# Reading a minibinder interface on a GatB/YqeY domain protein

The binder covered a largely helical surface of a GatB/YqeY domain-containing protein from Pseudobacteriovorax antillogorgiicola. On the target, K12, M15 and K16 lay at one end, Q24, R27, M28, L30, S31, N34 and Y35 ran through the middle, and a patch including Y56, L60, Y67 and E79 lay beyond. The 66-residue minibinder met this surface mainly with its second and third helices. All structures and binding outcomes here were computed, not measured.

Target sequence: MSLMEQIKGDLKDAMKAKDKFKTQVLRMVLSEFNYANTAPNAEGDDQMALKVLSSYHKRLVKSLDDYPEGDRRNDIQKEVALVALYLPAKVGAREVEAAIDKLFADTEERQFGVLMKSLMKQFGQKADGKLISTALKKRLGE

Starting binder: NEFLRELAAIPDPEDKLIFIEERAIPEMHRIADELGLHSFRERREFERRFQDDFDEFVDRIRRLLQ

Here is the predicted structure of the unmutated complex.
């Protein structure tokens, strides 16, 4: 079952349960998929859908900076938690460093931009880009 | 008319409501674009207001379908 199909199914369940908050959150997630001009289908849809969802999650978290304590901020925090349930668990520094070590063993390429592209493609949304770039810069400076 | 035929062919009332909502999302995007809402905050605030009004509409439809 694709990520898109899972979210549509959960929306239907939320509507049947009369869970207005979850219904609204999942409807906004579907809106992001539509706005990104991404058409869900087979395996490629899950990678693209995950990228869209991860980007939306990051923007939601960032938006908290614009809201003082209150009901609106609390609702956004609840939305962040709900959206995070559809995202894979993040890898930590150990996994990123191991991947960099393997990449250095597998290729003689040492250009930051080329290596960064490869690592971003390997991890996708499972690793913070800043974590990857920091670890890569450290390794290159050794 | 084609919309009405497709809607009528859906037996489950909740599936009818989902079908309606799937058509509303593209219209919401089109309207936001026409209003020039390009920032994340502006589009999100517009979409929340759109959804509040749409929820009232859906609740009304749900009662009619039961």
């Amino acid at each position: 079952m694709s990520l898109m199909e899972q979210i549509k199914g959960d929306l239907k369940d939320a509507m049947k349960a009369k869970d207005k908050f979850k219904t609204q959150v999942l409807r906004m997630v579907l809106s992001e998929f539509n706005y990104a001009n991404t058409a869900p289908n087979a395996e490629g849809d899950d990678q693209m859908a995950l990228k869209v969802l991860s980007s939306y999650h990051k923007r939601l978290v960032k938006s908290l900076d614009d809201y003082p304590e209150g009901d609106r901020r609390n609702d956004i925090q609840k939305e962040v938690a709900l959206v995070a349930l559809y995202l894979p668990a993040k890898v930590g520094a150990r996994e990123v460093e191991a991947a960099i070590d393997k990449l250095f063993a597998d290729t003689e390429e040492r250009q930051f931009g080329v290596l960064m592209k490869s690592l971003m493609k390997q991890f996708g949304q499972k690793a913070d880009g800043k974590l990857i770039s920091t670890a890569l810069k450290k390794r290159l400076g050794e | 008319n084609e919309f009405l035929r497709e809607l009528a062919a859906i037996p489950d009332p909740e599936d009818k409501l989902i079908f309606i909502e799937e058509r509303a999302i593209p219209e919401m995007h089109r309207i936001a674009d026409e209003l020039g809402l390009h920032s994340f905050r502006e589009r999100r605030e517009f979409e929340r207001r759109f959804q509040d009004d749409f929820d009232e509409f859906v609740d009304r439809i749900r009662r009619l379908l039961q």

Each step mutated the best design so far and was compared with it. Mutations are always in the binder, and target residues are labelled as such.

## 1. E14→D + R48→L + D55→Q

With E14→D + R48→L + D55→Q present, the binder's hold on the target was predicted to tighten. In helix 3, R48 had rested against target M28, with its positive charge near target R72. Leucine kept the M28 contact, added target Q24 and removed that likely repulsion. Q55 traded a salt bridge with target R27 for a hydrogen bond and lost target Q24, while D14, in helix 2, touched target K12 as well as K16. No mutation could be credited alone, and all three were carried forward.

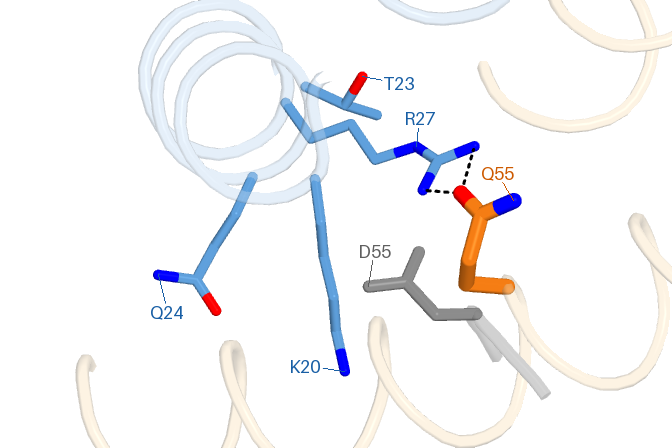
D55→Q beside target K20, T23, Q24 and R27, with the old side chain gray, the new one orange and target residues blue. Only one of the repeated predictions is pictured each time, with dashes for its possible hydrogen bonds; only those that persist from model to model count as bonds in the text.

## 2. R62→E

R62→E came out level with the best design so far in predicted binding. Near the end of helix 3, arginine had only grazed target M15, whereas glutamate formed a salt bridge with target K18. An ion pair at the rim competes with water, which may explain why it added nothing evident. R62 stayed.

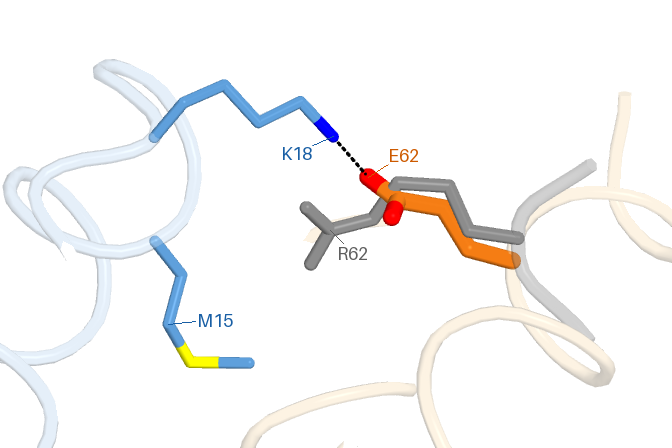
R62→E near target M15 and K18.

## 3. H29→R

Here H29→R lowered predicted binding. The histidine, in helix 2, had nestled against target S31, N34 and Y35, hydrogen-bonding to the first two. Arginine still bonded to S31 and touched Y35, but lost N34. A compact ring plausibly suited this spot better than a long, flexible, charged chain, so H29 was retained.

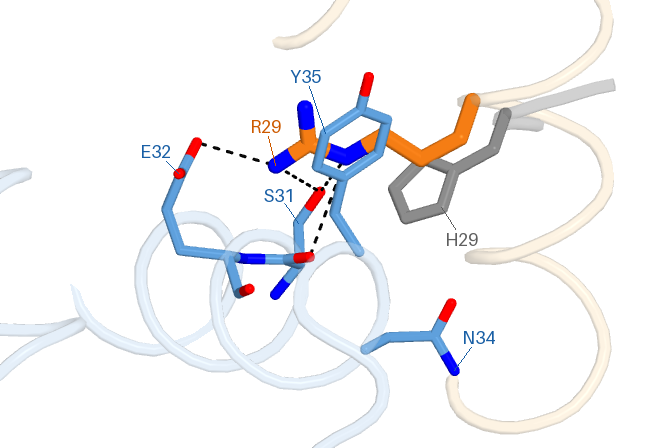
H29→R among target S31, E32, N34 and Y35.

## 4. E21→L + Q51→N

E21→L + Q51→N was flagged for a possible gain in computed affinity. Leucine, in helix 2, gave up the salt bridge to target R27 but still lay against that residue. The shorter N51, in helix 3, also stayed in contact with R27, and binder F54 now joined them. Arginine has a nonpolar stem, and covering it may have been worth more than pairing with its charge. The two contributions could not be separated, and both mutations were kept.

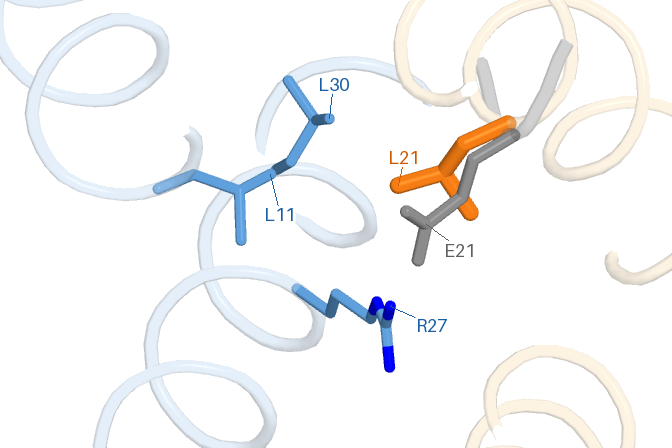
E21→L with target L11, R27 and L30.

## 5. E47→L + Q55→M

The variant E47→L + Q55→M behaved in the model as a severely compromised binder. Both mutations made helix 3 less polar. L47 still touched target M28 but lost the hydrogen bond to target S31, and M55 left target R27 to lean on target T23. Binder R44 also lost its hydrogen bond to target Y56. Even shedding a negative charge near target E32 did not offset the damage, which could have come from either mutation. The pair was discarded.

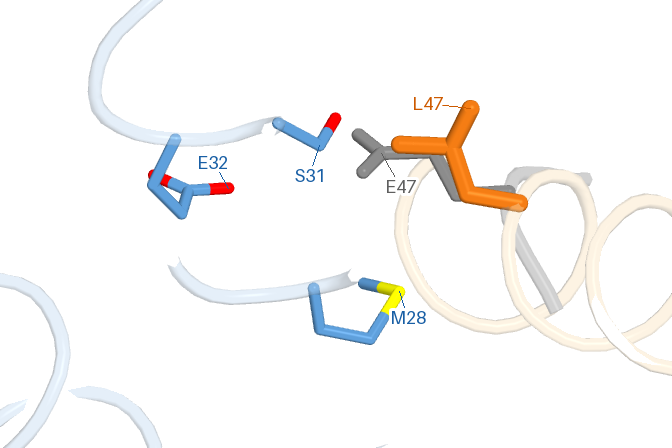
E47→L next to target M28, S31 and E32.

## 6. L21→W

The L21→W variant was predicted to bind more avidly than the best design so far. Leucine had touched only target R27. Tryptophan kept that contact, reached target L30 and hydrogen-bonded to the R27 backbone. Its broad ring offers both nonpolar surface and an NH donor, a likely reason it suited this site. As a lone mutation, W21 earned the credit, and it was carried forward.

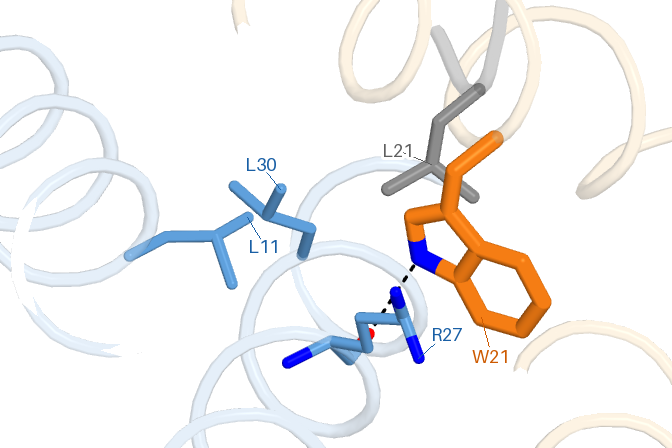
L21→W with target L11, R27 and L30.

## 7. R41→I + R44→I + D59→W

Once R41→I + R44→I + D59→W was in place, the predicted hold loosened drastically. All three sites were in helix 3. R41 had hydrogen-bonded to the backbone of target D66 and touched target Y67. R44 had bonded to target Y56, lain against L60 and paired with E79, while D59 had paired with target K20. The nonpolar replacements could not reproduce those polar links. The model could not place the variant reliably, so its new contacts were unknown, and it was dropped.

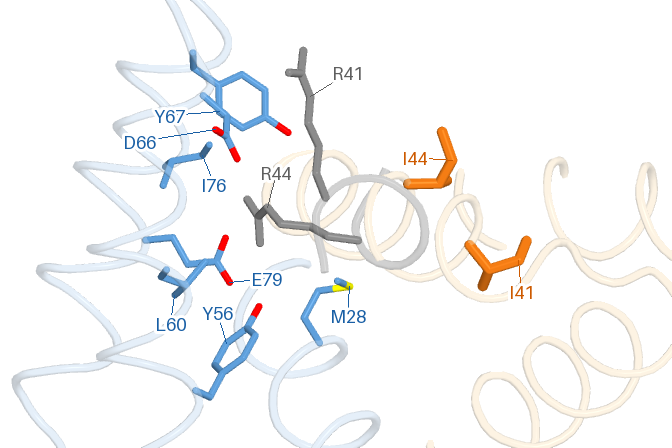
R44→I and R41→I, laid onto the earlier design's pose, with target M28, Y56, L60, D66, Y67, I76 and E79.

## 8. N51→D + R62→E

N51→D + R62→E finished even with the best design so far in computed binding. N51 had hydrogen-bonded to target R27 and the backbone of target Q24. Aspartate formed a salt bridge with R27, still bonded to Q24 and touched target M28, while E62 again paired with target K18. The added ion pairs brought no clear benefit, and neither mutation was adopted.

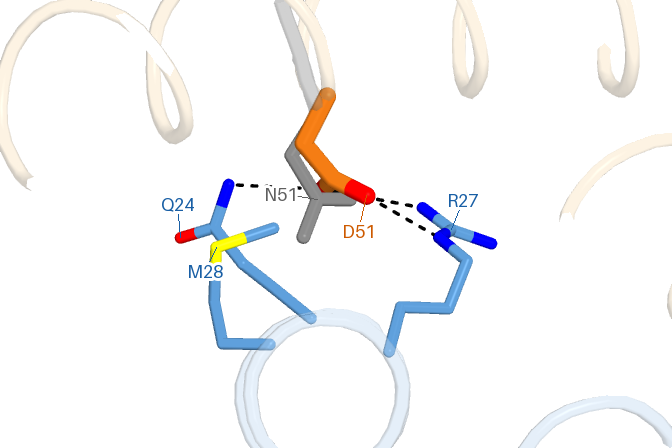
N51→D beside target Q24, R27 and M28.

## 9. N51→D

On its own, N51→D kept predicted binding steady. Aspartate made the same contacts with target Q24, R27 and M28 as in step 8, which argued against opposing effects having cancelled there. The two side chains are nearly the same shape, and the cost of stripping water from a charge may have balanced the salt bridge. N51 remained.

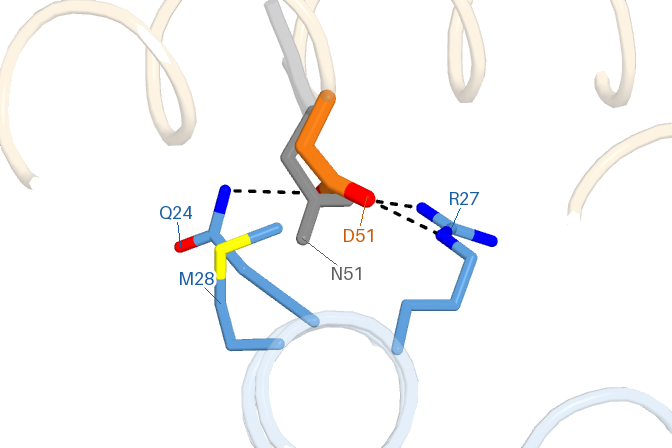
N51→D as a single mutation, with target Q24, R27 and M28.

## 10. W21→Y + I25→L + E47→M

W21→Y + I25→L + E47→M registered as probably neutral for computed affinity. Like tryptophan, tyrosine covered target R27 and L30 and bonded to the R27 backbone. L25, in helix 2, preserved the contacts with target L30, S31 and N34. M47 touched target M28 but had no hydrogen bond to S31, suggesting that losing this bond was not enough to explain step 5. None of the three was kept.

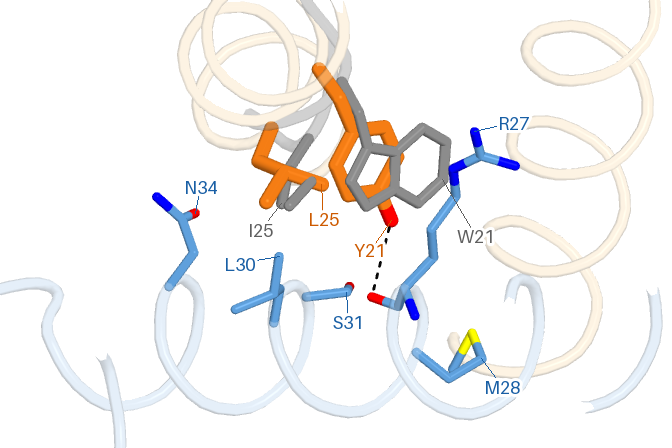
W21→Y and I25→L against target R27, M28, L30, S31 and N34.

## 11. W21→E + E47→L

The variant W21→E + E47→L was modelled as a much poorer binder. Glutamate restored the original salt bridge with target R27, but surrendered the backbone hydrogen bond and the contact with target L30. Steps 4 and 6 suggested that this was a costly exchange. L47, which again touched only target M28, may also have contributed, having now appeared in two large declines. Both mutations were set aside.

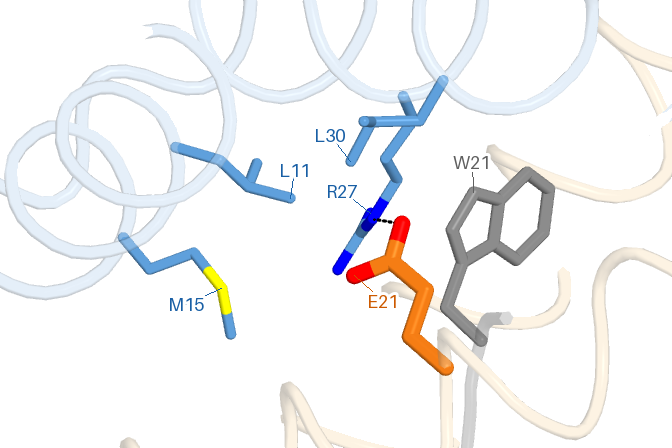
W21→E near target L11, M15, R27 and L30.

## 12. W21→Y + D53→A + R62→E

The W21→Y + D53→A + R62→E variant was expected to bind about as well as the best design so far. Tyrosine again reproduced tryptophan's contacts with target R27 and L30, supporting the idea that either ring could serve. Position 53, in helix 3, made no consistent contact with the target before or after, and E62 paired once more with target K18. Nothing was carried forward.

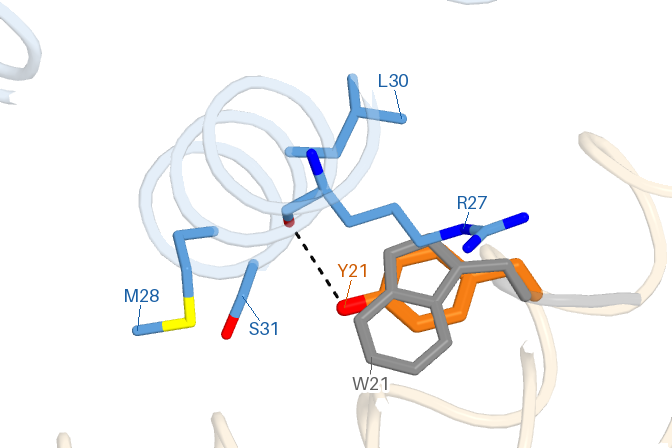
W21→Y with target R27, M28, L30 and S31.

## 13. R41→A + E47→S + Q55→H

With R41→A + E47→S + Q55→H, the binder's grip was predicted to slacken sharply. Alanine lost the arginine's contacts with target D66 and Y67. Serine touched target M28 but no longer bonded to S31, and histidine kept a hydrogen bond to target R27 while losing K20. Elsewhere, binder W21 lost its bond to the R27 backbone. Shortening two side chains may have left helix 3 poorly supported, though no single cause was isolated. The variant was not kept.

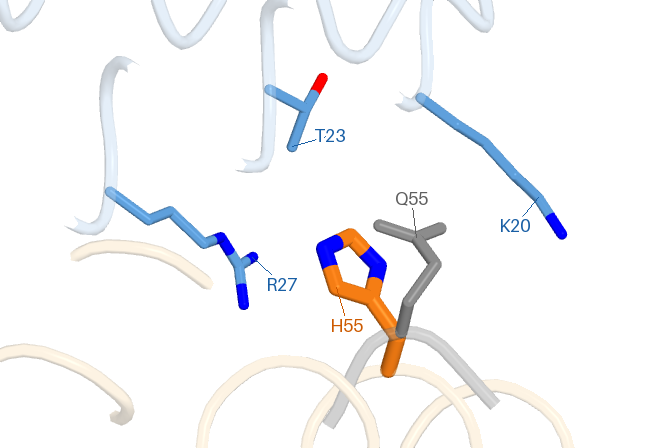
Q55→H beside target K20, T23 and R27.

## 14. E47→M + N51→D

E47→M + N51→D drew level with the best design so far in predicted binding. D51 again paired with target R27, and M47 kept target M28 while giving up the bond to S31. Since D51 alone had been neutral, methionine appeared to be tolerated. Leucine and serine had also touched M28, so the contacts did not explain why their variants fared so much worse. E47 and N51 stayed.

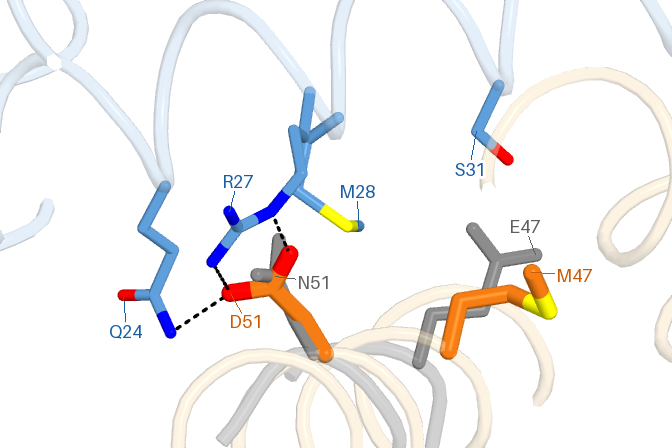
N51→D and E47→M with target Q24, R27, M28 and S31.

## 15. L17→I + F40→R

Together, L17→I + F40→R reduced predicted binding. Isoleucine, in helix 2, preserved the contact with target M15. The change in helix 3 was larger: F40 had sat against target Y56, R59, L60 and S63, whereas arginine left them to touch target K62 and pair with D66. Vacating that patch was the likelier cause, although it was not tested alone. Neither mutation was retained.

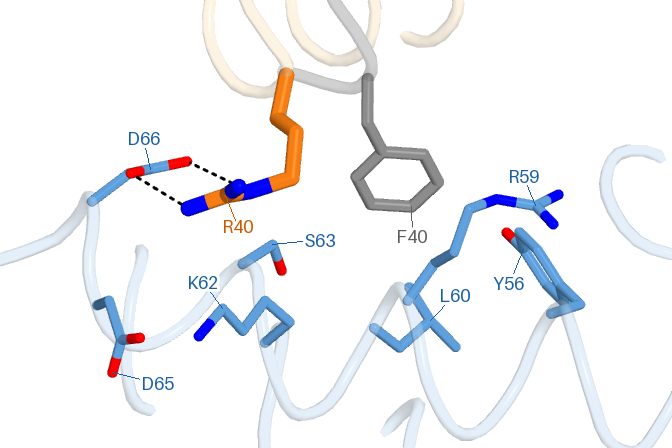
F40→R near target Y56, R59, L60, K62, S63, D65 and D66.

## 16. R44→I + F54→K

R44→I + F54→K was flagged for a large loss of computed affinity. Isoleucine could not supply the arginine's polar links to target Y56 and E79. Lysine put a positive charge where F54, in helix 3, had lain against the positively charged target R27. As in step 7, the other variant carrying I44, no dependable bound arrangement emerged. That recurrence pointed to R44 without clearing the other mutations, and the pair was dropped.

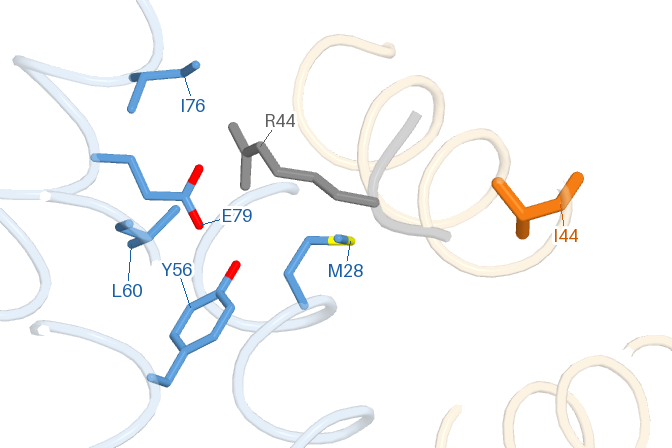
R44→I, laid onto the earlier design's pose, with target M28, Y56, L60, I76 and E79.

## The best design overall

The design from step 6 ranked best, with a confidently modelled interface and predicted binding far better than at the start. Relative to the starting binder, it carried E14→D + E21→W + R48→L + Q51→N + D55→Q.

Final binder: NEFLRELAAIPDPDDKLIFIWERAIPEMHRIADELGLHSFRERREFELRFNDDFQEFVDRIRRLLQ

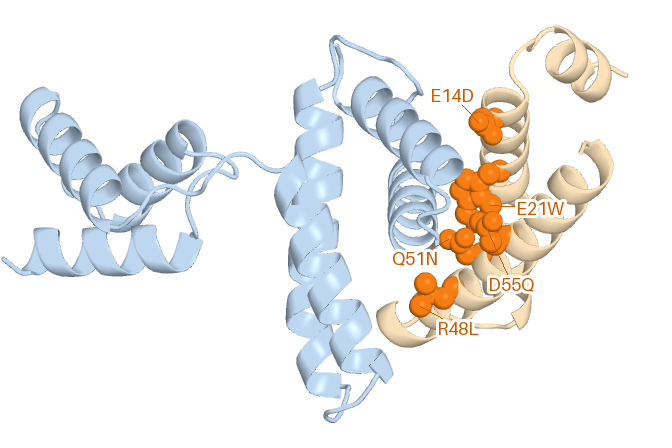
The whole final complex, with the target pale blue, the binder pale orange and side chains that differ from the start as orange spheres.

## What this target wants from a binder

In the middle of the site, the predictions favored a large aromatic hydrogen-bond donor at binder position 21, covering target R27 and L30. Tryptophan had the clearest support, and tyrosine appeared comparable. Nearby, they favored histidine over arginine at 29, and accepted isoleucine or leucine at 25, glutamate or methionine at 47, and asparagine or aspartate at 51. Nonpolar L48 against target M28 and polar Q55 at target R27 belonged to an improvement, though neither was isolated.

Toward the far patch, the predictions favored keeping aromatic F40 against target Y56 and L60, with the long, positive R41 and R44 reaching target D66 and E79 respectively. That evidence came from combined mutations, as did the cautions against glutamate at 21, leucine or serine at 47, and lysine in place of F54.

Extra salt bridges from positions 51 and 62 brought no predicted gain. Overall, the predictions favored covering the target's nonpolar surfaces while preserving the polar anchors of helix 3.